Student: The target is an NTP pyrophosphohydrolase-like domain from unclassified Caudoviricetes.

Target sequence: MTNIAKGLRSLKLNALTNELLYAFQADILEFRNTFGLGVMTEFTTVDDDLHTSLITEEMKEYGEAECHVDRADALVDSVYVLMGRYVHQMGTSKAFSYNLTPILYMVDVLIQTSNSFGYDFKACWDNIHASNMSKVCKSEEDAQTTVQSYLSDDIDTDYRQVGDYWVVFKNGDSADIKHGKVLKSIYYTPADLELVLYGNVLESRTTFGLGVKAELTTS

Starting binder: MKEFLEFMKEFFDKFKDEFGNGSFDKELEKLKKEFEKEYEKVKGDPDNPKAFVDFLKTFFKLLSKILRF

Structure prediction before any mutation:
Amino acid sequence: MTNIAKGLRSLKLNALTNELLYAFQADILEFRNTFGLGVMTEFTTVDDDLHTSLITEEMKEYGEAECHVDRADALVDSVYVLMGRYVHQMGTSKAFSYNLTPILYMVDVLIQTSNSFGYDFKACWDNIHASNMSKVCKSEEDAQTTVQSYLSDDIDTDYRQVGDYWVVFKNGDSADIKHGKVLKSIYYTPADLELVLYGNVLESRTTFGLGVKAELTTS
Amino acid sequence: MKEFLEFMKEFFDKFKDEFGNGSFDKELEKLKKEFEKEYEKVKGDPDNPKAFVDFLKTFFKLLSKILRF
């Protein structure tokens, strides 16, 4: 609490509001806890190398992007991995000794970059986060159906509840899949940033009057 | 890309004293010089993928050092 509040008060940000920061932090905690990354007792040099390589790769993909969908995807993924580092370091016993203000400024820069292309960053983020969370089941019934679907493919699975989700996992080792590996729900929904970026034109017509969304009229 | 590069330079200028604050580090000073060199290369040739990647590697090595403190 204190480090987040203090960092926000001491740093002037143009796009990253408190509301966005807390929403991103909550989403990253949900993701990390659900996929088994939630126990964060230490931050080692191995963790530093991993997080550094993740952001470098996502920003490389940003530079290589040749269309709006790929570019928006790379920008959201960049913020997603930066927030992952933020949550990881904040969750350790040494959280108060870290200066994580530069992460917040970098996130702010990436949101501003997205805005300069006319993307609705929060909508893109929500779409990608929902897709990530659709890899696990939202009900016990969905998990049971997913297990039956894998059984029809001769893949022995089971499920367990994690918070508000049910995670389907491999039961026992096979030639291809190790015991305990998390497997996708049959209801997994890939992200659809084309809809997010271009569907807003139609929604803006029906919402009427505010006109503050970036224009992607050259679709 | 040009606008993004301007943001990244402003980031560096805002936080460059934090990259070395509280300790002397010869590698850190070398990385600061490399950042400025790589920034000028990518600014002058912003559509060059190699220049962009070299710039990113230098920048994120710098960022990594201040985020560990």

Tutor: Every structure and binding effect discussed here is computed, and none is measured.

Student: What does the replacement S64D do to the starting binder?

Tutor: It gives a predicted loss. S64, in the binder's third helix, hydrogen-bonds to target D48. Aspartate finds no lasting partner, and the binder shifts, drawing its F11 and F15 away from target P102. Losing the hydrogen bond probably matters, and neighboring negative charges may add to the cost.

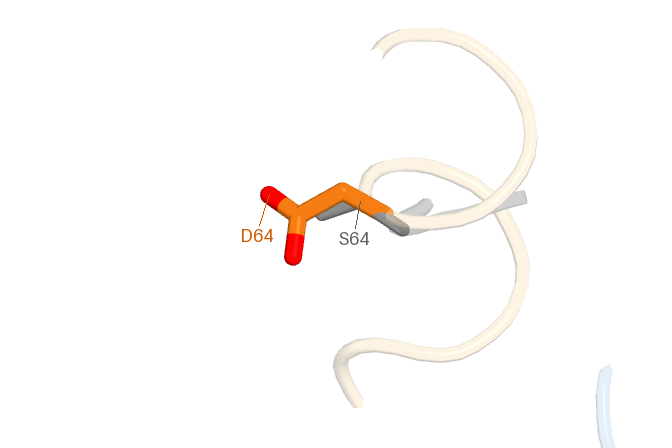
S64D, with the old binder overlaid on the new pose, the old side chain gray and the new one orange; target residues, blue in close-ups, are too distant to appear. Here and below, any dashes link polar atoms that lie close in one sampled model; the text follows the consensus of the predictions, so the two can differ.

Student: What about F60L?

Tutor: That is a predicted loss too. From the third helix, F60 rests against target I55, T56 and M59, whereas leucine reaches only T56. The bond between binder S64 and target D48 also disappears. The smaller side chain seems to leave this largely nonpolar patch underfilled.

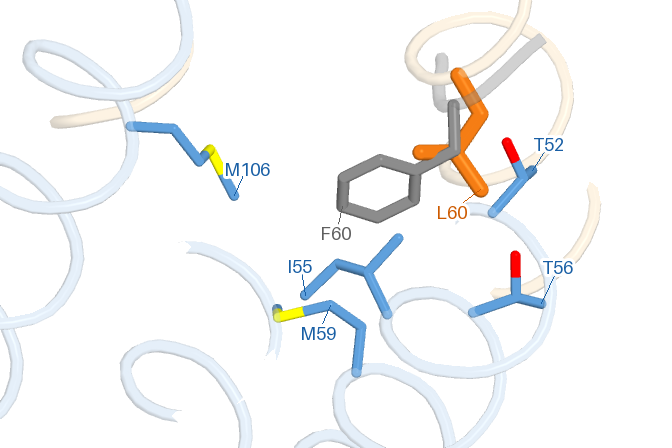
F60L beside target T52, I55, T56, M59 and M106.

Student: How does F4Q fare, in the first helix?

Tutor: It brings a predicted loss, so the starting design remains the current lead. F4 lies against target M59, Y62, V109 and T113. With glutamine, the binder cannot be placed reliably. A polar amide is presumably a poor substitute for a ring on this mostly hydrophobic surface.

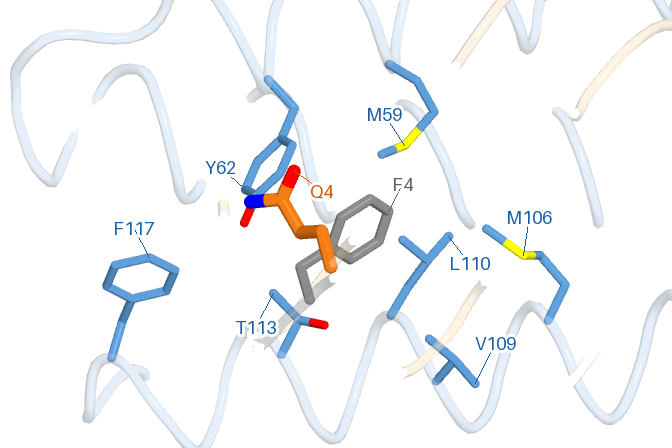
F4Q overlaid on the earlier design's pose, with target residues including M59, Y62, V109 and T113.

Student: And F7R, a turn along that helix?

Tutor: Here there is a predicted gain, and this design becomes the current lead. F7 touches target V109, Q112 and T113. Arginine keeps V109 and Q112 and adds a hydrogen bond to Q112, although both it and binder F4 lose touch with target T113. Its stem likely preserves enough nonpolar contact while its tip suits the polar glutamine.

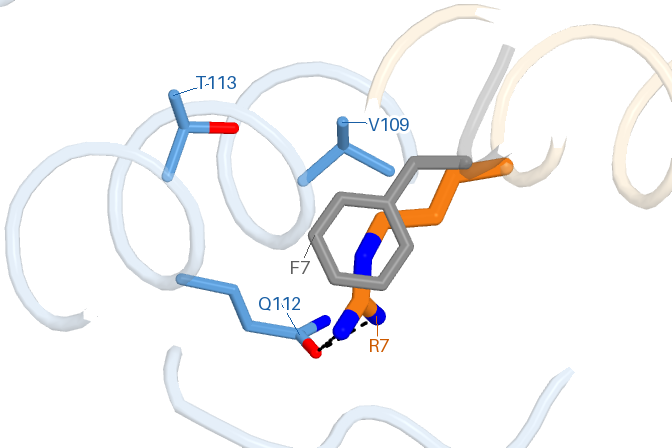
F7R beside target V109, Q112 and T113.

Student: With F7R carried forward, what does L56W do?

Tutor: It causes a large predicted loss. L56, in the third helix, sits against target M59, and the tryptophan design has no trustworthy bound arrangement. The double ring may be too bulky for this spot.

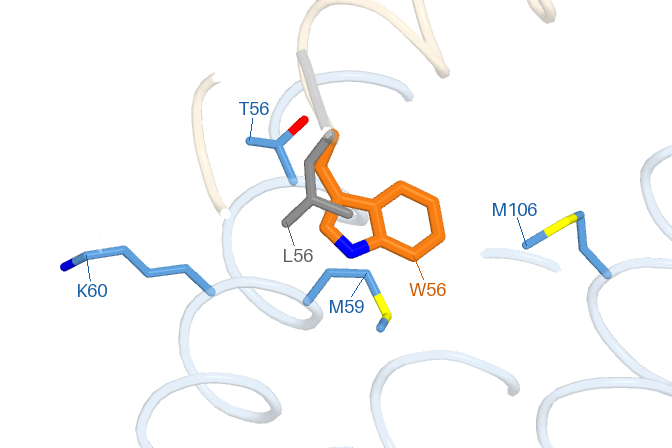
L56W with target T56, M59, K60 and M106.

Student: What happens with L56F?

Tutor: The result is a predicted loss against the current lead, though a milder one. Phenylalanine keeps target M59 and also reaches I55 and M106, but binder F60 loses its hold on M59. Both replacements suggest that extra bulk here disturbs the fit, even when the new residue touches more of the target.

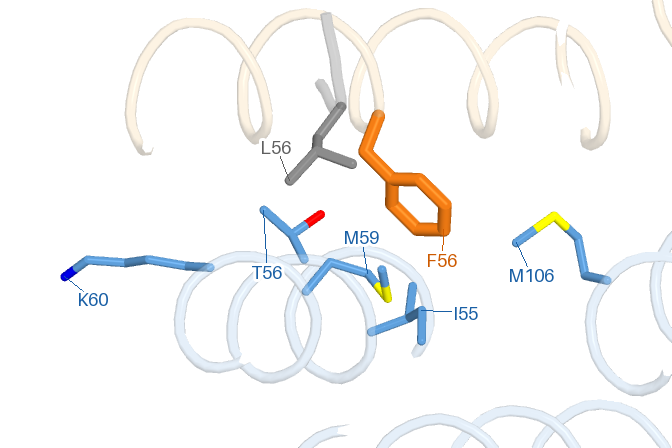
L56F among target I55, T56, M59, K60 and M106.

Student: How about F52W?

Tutor: A large loss is predicted. In the current lead, F52 in the third helix lies over target G63, where the absence of a side chain can let a flat ring approach closely. Tryptophan leaves the binder's placement uncertain, perhaps because its broader ring cannot settle there.

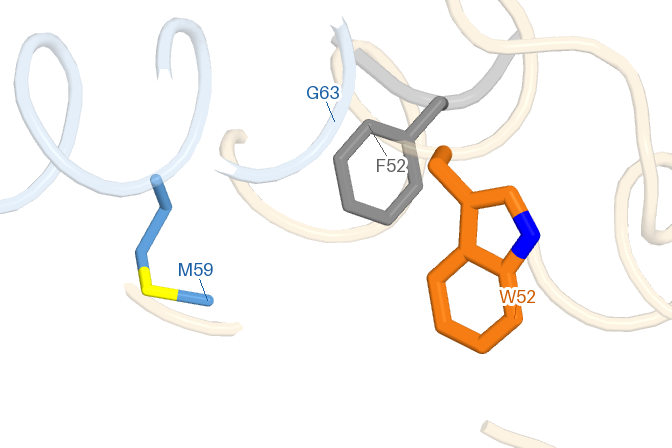
F52W near target M59 and G63.

Student: What does S64N give?

Tutor: It gives a large predicted loss. Serine's hydrogen bond to target D48 gives way to a complex with no dependable geometry. Asparagine is neutral, so charge repulsion cannot be the whole explanation at this position. Serine's small size and short reach probably matter.

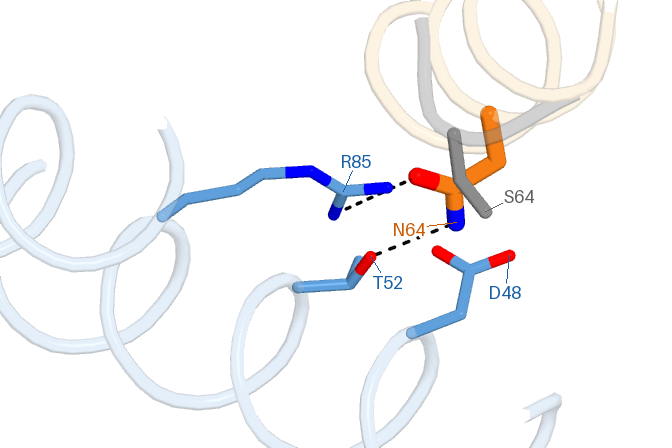
S64N with target D48, T52 and R85.

Student: And S64D, now on the design containing F7R?

Tutor: This time the predicted loss is large. The current lead has the serine bond to target D48, while the aspartate design cannot be positioned with confidence. Serine is favored with either residue at binder position 7.

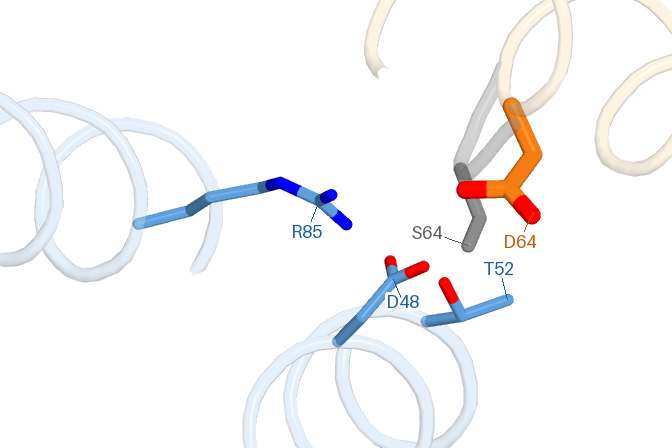
S64D with target D48, T52 and R85.

Student: What is the effect of M8K?

Tutor: It produces a large predicted loss. M8, in the first helix, meets target M106, and no convincing binding arrangement emerges with lysine. Both side chains are long and flexible, so the likely problem is bringing a charge into a nonpolar contact.

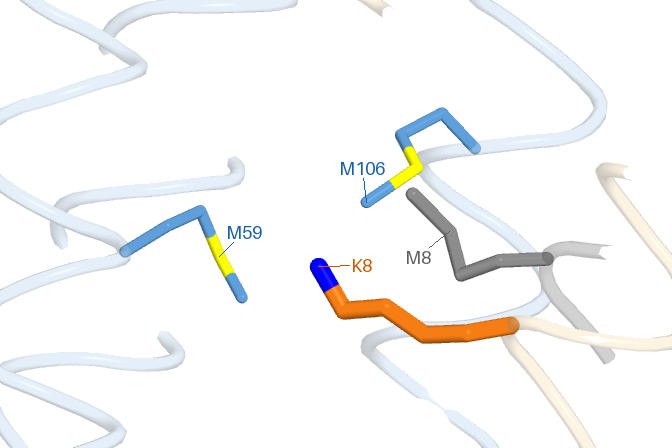
M8K overlaid on the earlier design's pose, beside target M59 and M106.

Student: How does F60Y compare with the current lead?

Tutor: It shows a large predicted loss. Tyrosine keeps target I55 but trades T56 and M59 for T52. Binder L67 also loses target L100 and its backbone hydrogen bond to target Q89. New contacts, including a salt bridge from binder R7 to target D108, do not compensate. The added hydroxyl may push the ring out of its hydrophobic seat.

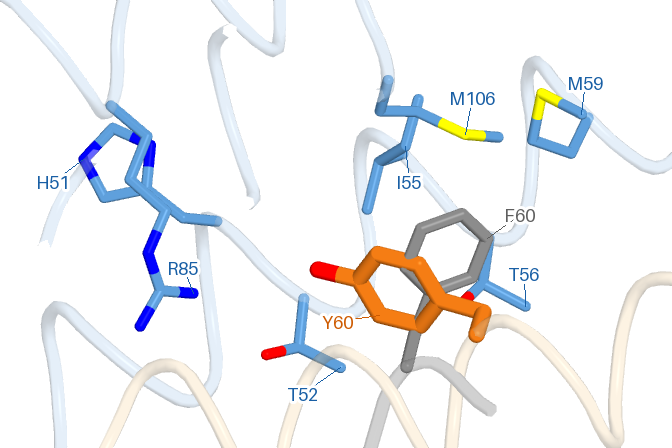
F60Y among target residues including T52, I55, T56 and M59.

Student: What about L67A, near the end of the third helix?

Tutor: The predicted loss is large. Leucine nestles among target R85, L100, P102 and I103, and its backbone hydrogen-bonds to target Q89. Alanine exchanges all of that for contact with target N99, including a hydrogen bond between backbones. A methyl group apparently cannot fill the space leucine occupies.

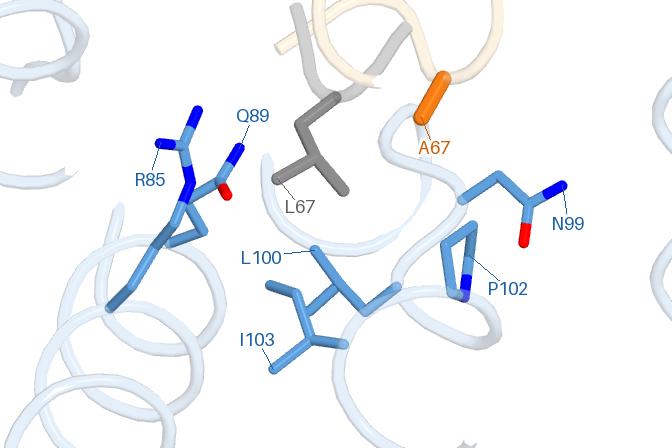
L67A with target R85, Q89, N99, L100, P102 and I103.

Student: Where does F19Y come out?

Tutor: It comes out as a predicted loss. F19, in the first helix, only grazes target N3, while tyrosine leans on target I4. Binder R7 rearranges too, gaining hydrogen bonds with target K12 and Y105 but no longer lying against Q112. These mixed changes do not clearly explain the result.

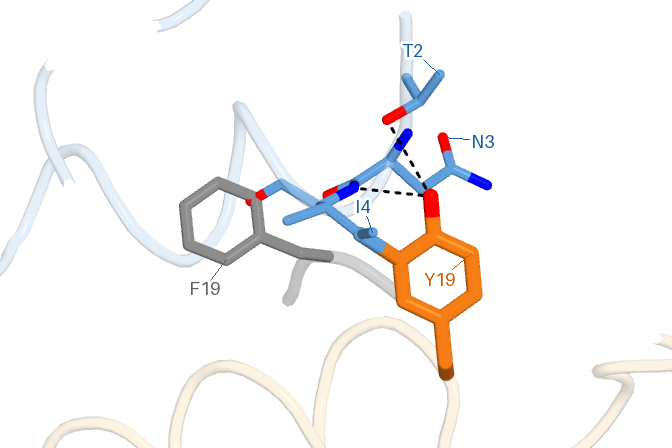
F19Y, with the old binder overlaid on the new pose, near target T2, N3 and I4.

Student: And F59Y?

Tutor: That brings a large predicted loss. Either ring at this third-helix position touches target M106, and no contact disappears, so the contacts do not account for it. One possibility is the cost of burying a hydroxyl without a partner.

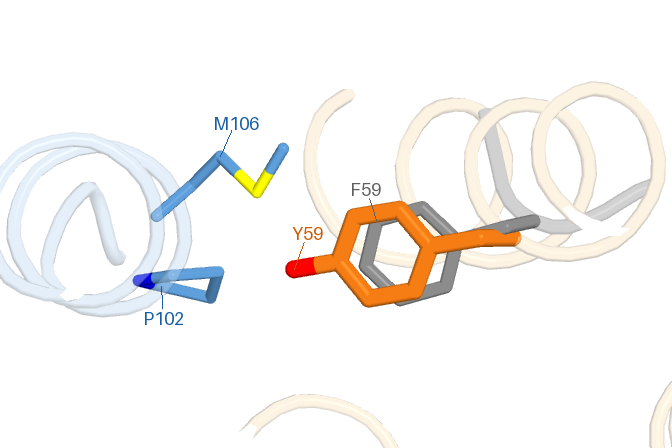
F59Y beside target P102 and M106.

Student: What does F60W do?

Tutor: A loss is predicted, smaller than with tyrosine. Tryptophan keeps target I55 and reaches L82 and M106, but gives up T56 and M59. Leucine, tyrosine and tryptophan all lose target M59, which suggests that phenylalanine's shape matches this patch best.

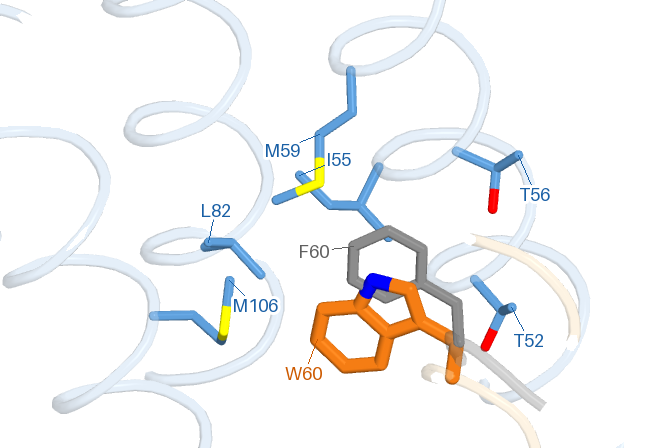
F60W among target T52, I55, T56, M59, L82 and M106.

Student: How does F52N fare?

Tutor: It leads to a large predicted loss. The ring's contact with target G63 vanishes, and asparagine makes no stable one in its place. Farther along the helix, binder S64 loses its hydrogen bond to target D48, and binder R68 no longer rests against that residue. Taken with F52W, this points to a need for a nonpolar ring of moderate size.

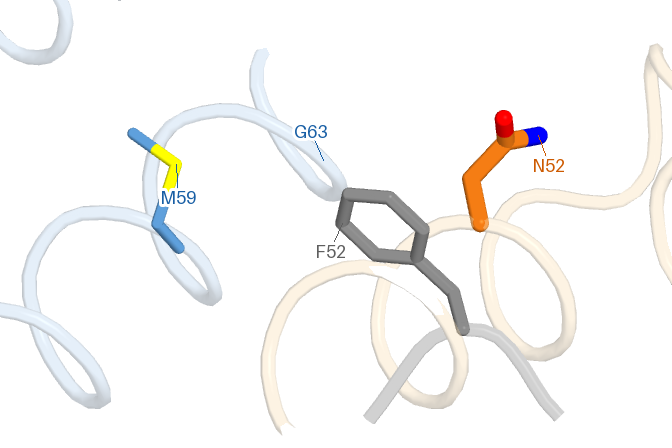
F52N near target M59 and G63.

Student: What happens with F15L?

Tutor: It yields a predicted gain and becomes the current lead. Leucine, in the first helix, touches target P102 as phenylalanine does. Binder F11 now reaches target V109 and binder F60 reaches target M106, while binder K14 leaves target L11. The smaller side chain may let the surrounding hydrophobic residues settle more closely.

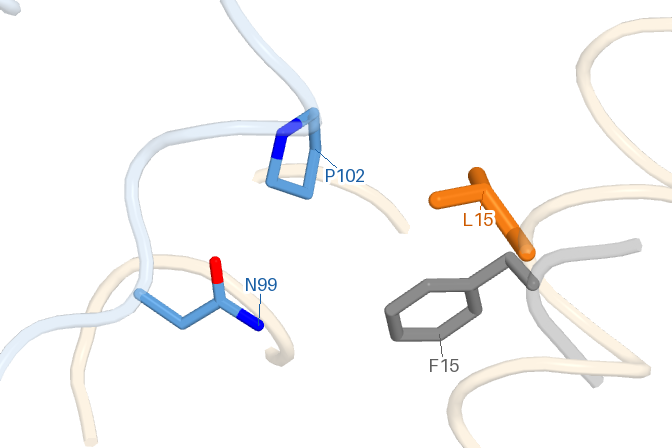
F15L beside target N99 and P102.

Student: Which design is best overall?

Tutor: It is F7R/F15L, with a large predicted gain over the start and a confidently modelled interface.

Its sequence: MKEFLERMKEFFDKLKDEFGNGSFDKELEKLKKEFEKEYEKVKGDPDNPKAFVDFLKTFFKLLSKILRF

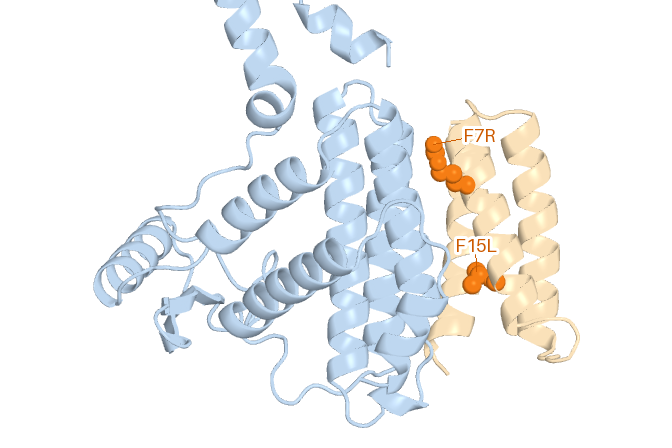
The whole final complex, with the target pale blue, the binder pale orange and the F7R/F15L side chains as orange spheres.

Student: So what does this target want from a binder?

Tutor: The predictions favor a closely fitted hydrophobic face built from the binder's first and third helices. On the first, F4 covers target M59, Y62 and V109, and uncharged M8 meets target M106. On the third, phenylalanine is preferred at 52, over target G63, at 59, against target M106, and at 60, on target I55, T56 and M59. Leucine suits binder position 56, beside target M59, and positions 15 and 67, around target P102.

Polar side chains are favored where the target offers polar partners: arginine at binder position 7, next to target Q112, and a small serine at 64, bonded to target D48. Binder F11 lies along target P102 and Y105, and binder R68 forms a salt bridge with target D48, but no replacement tests either.

The predictions argue against polar or charged groups at binder positions 4, 8 and 52, ring hydroxyls at 19, 59 and 60, extra bulk at 52, 56 and 60, smaller side chains at 60 and 67, and aspartate or asparagine at 64. They favor a side chain that preserves its neighbors' fit over one that simply touches more of the target.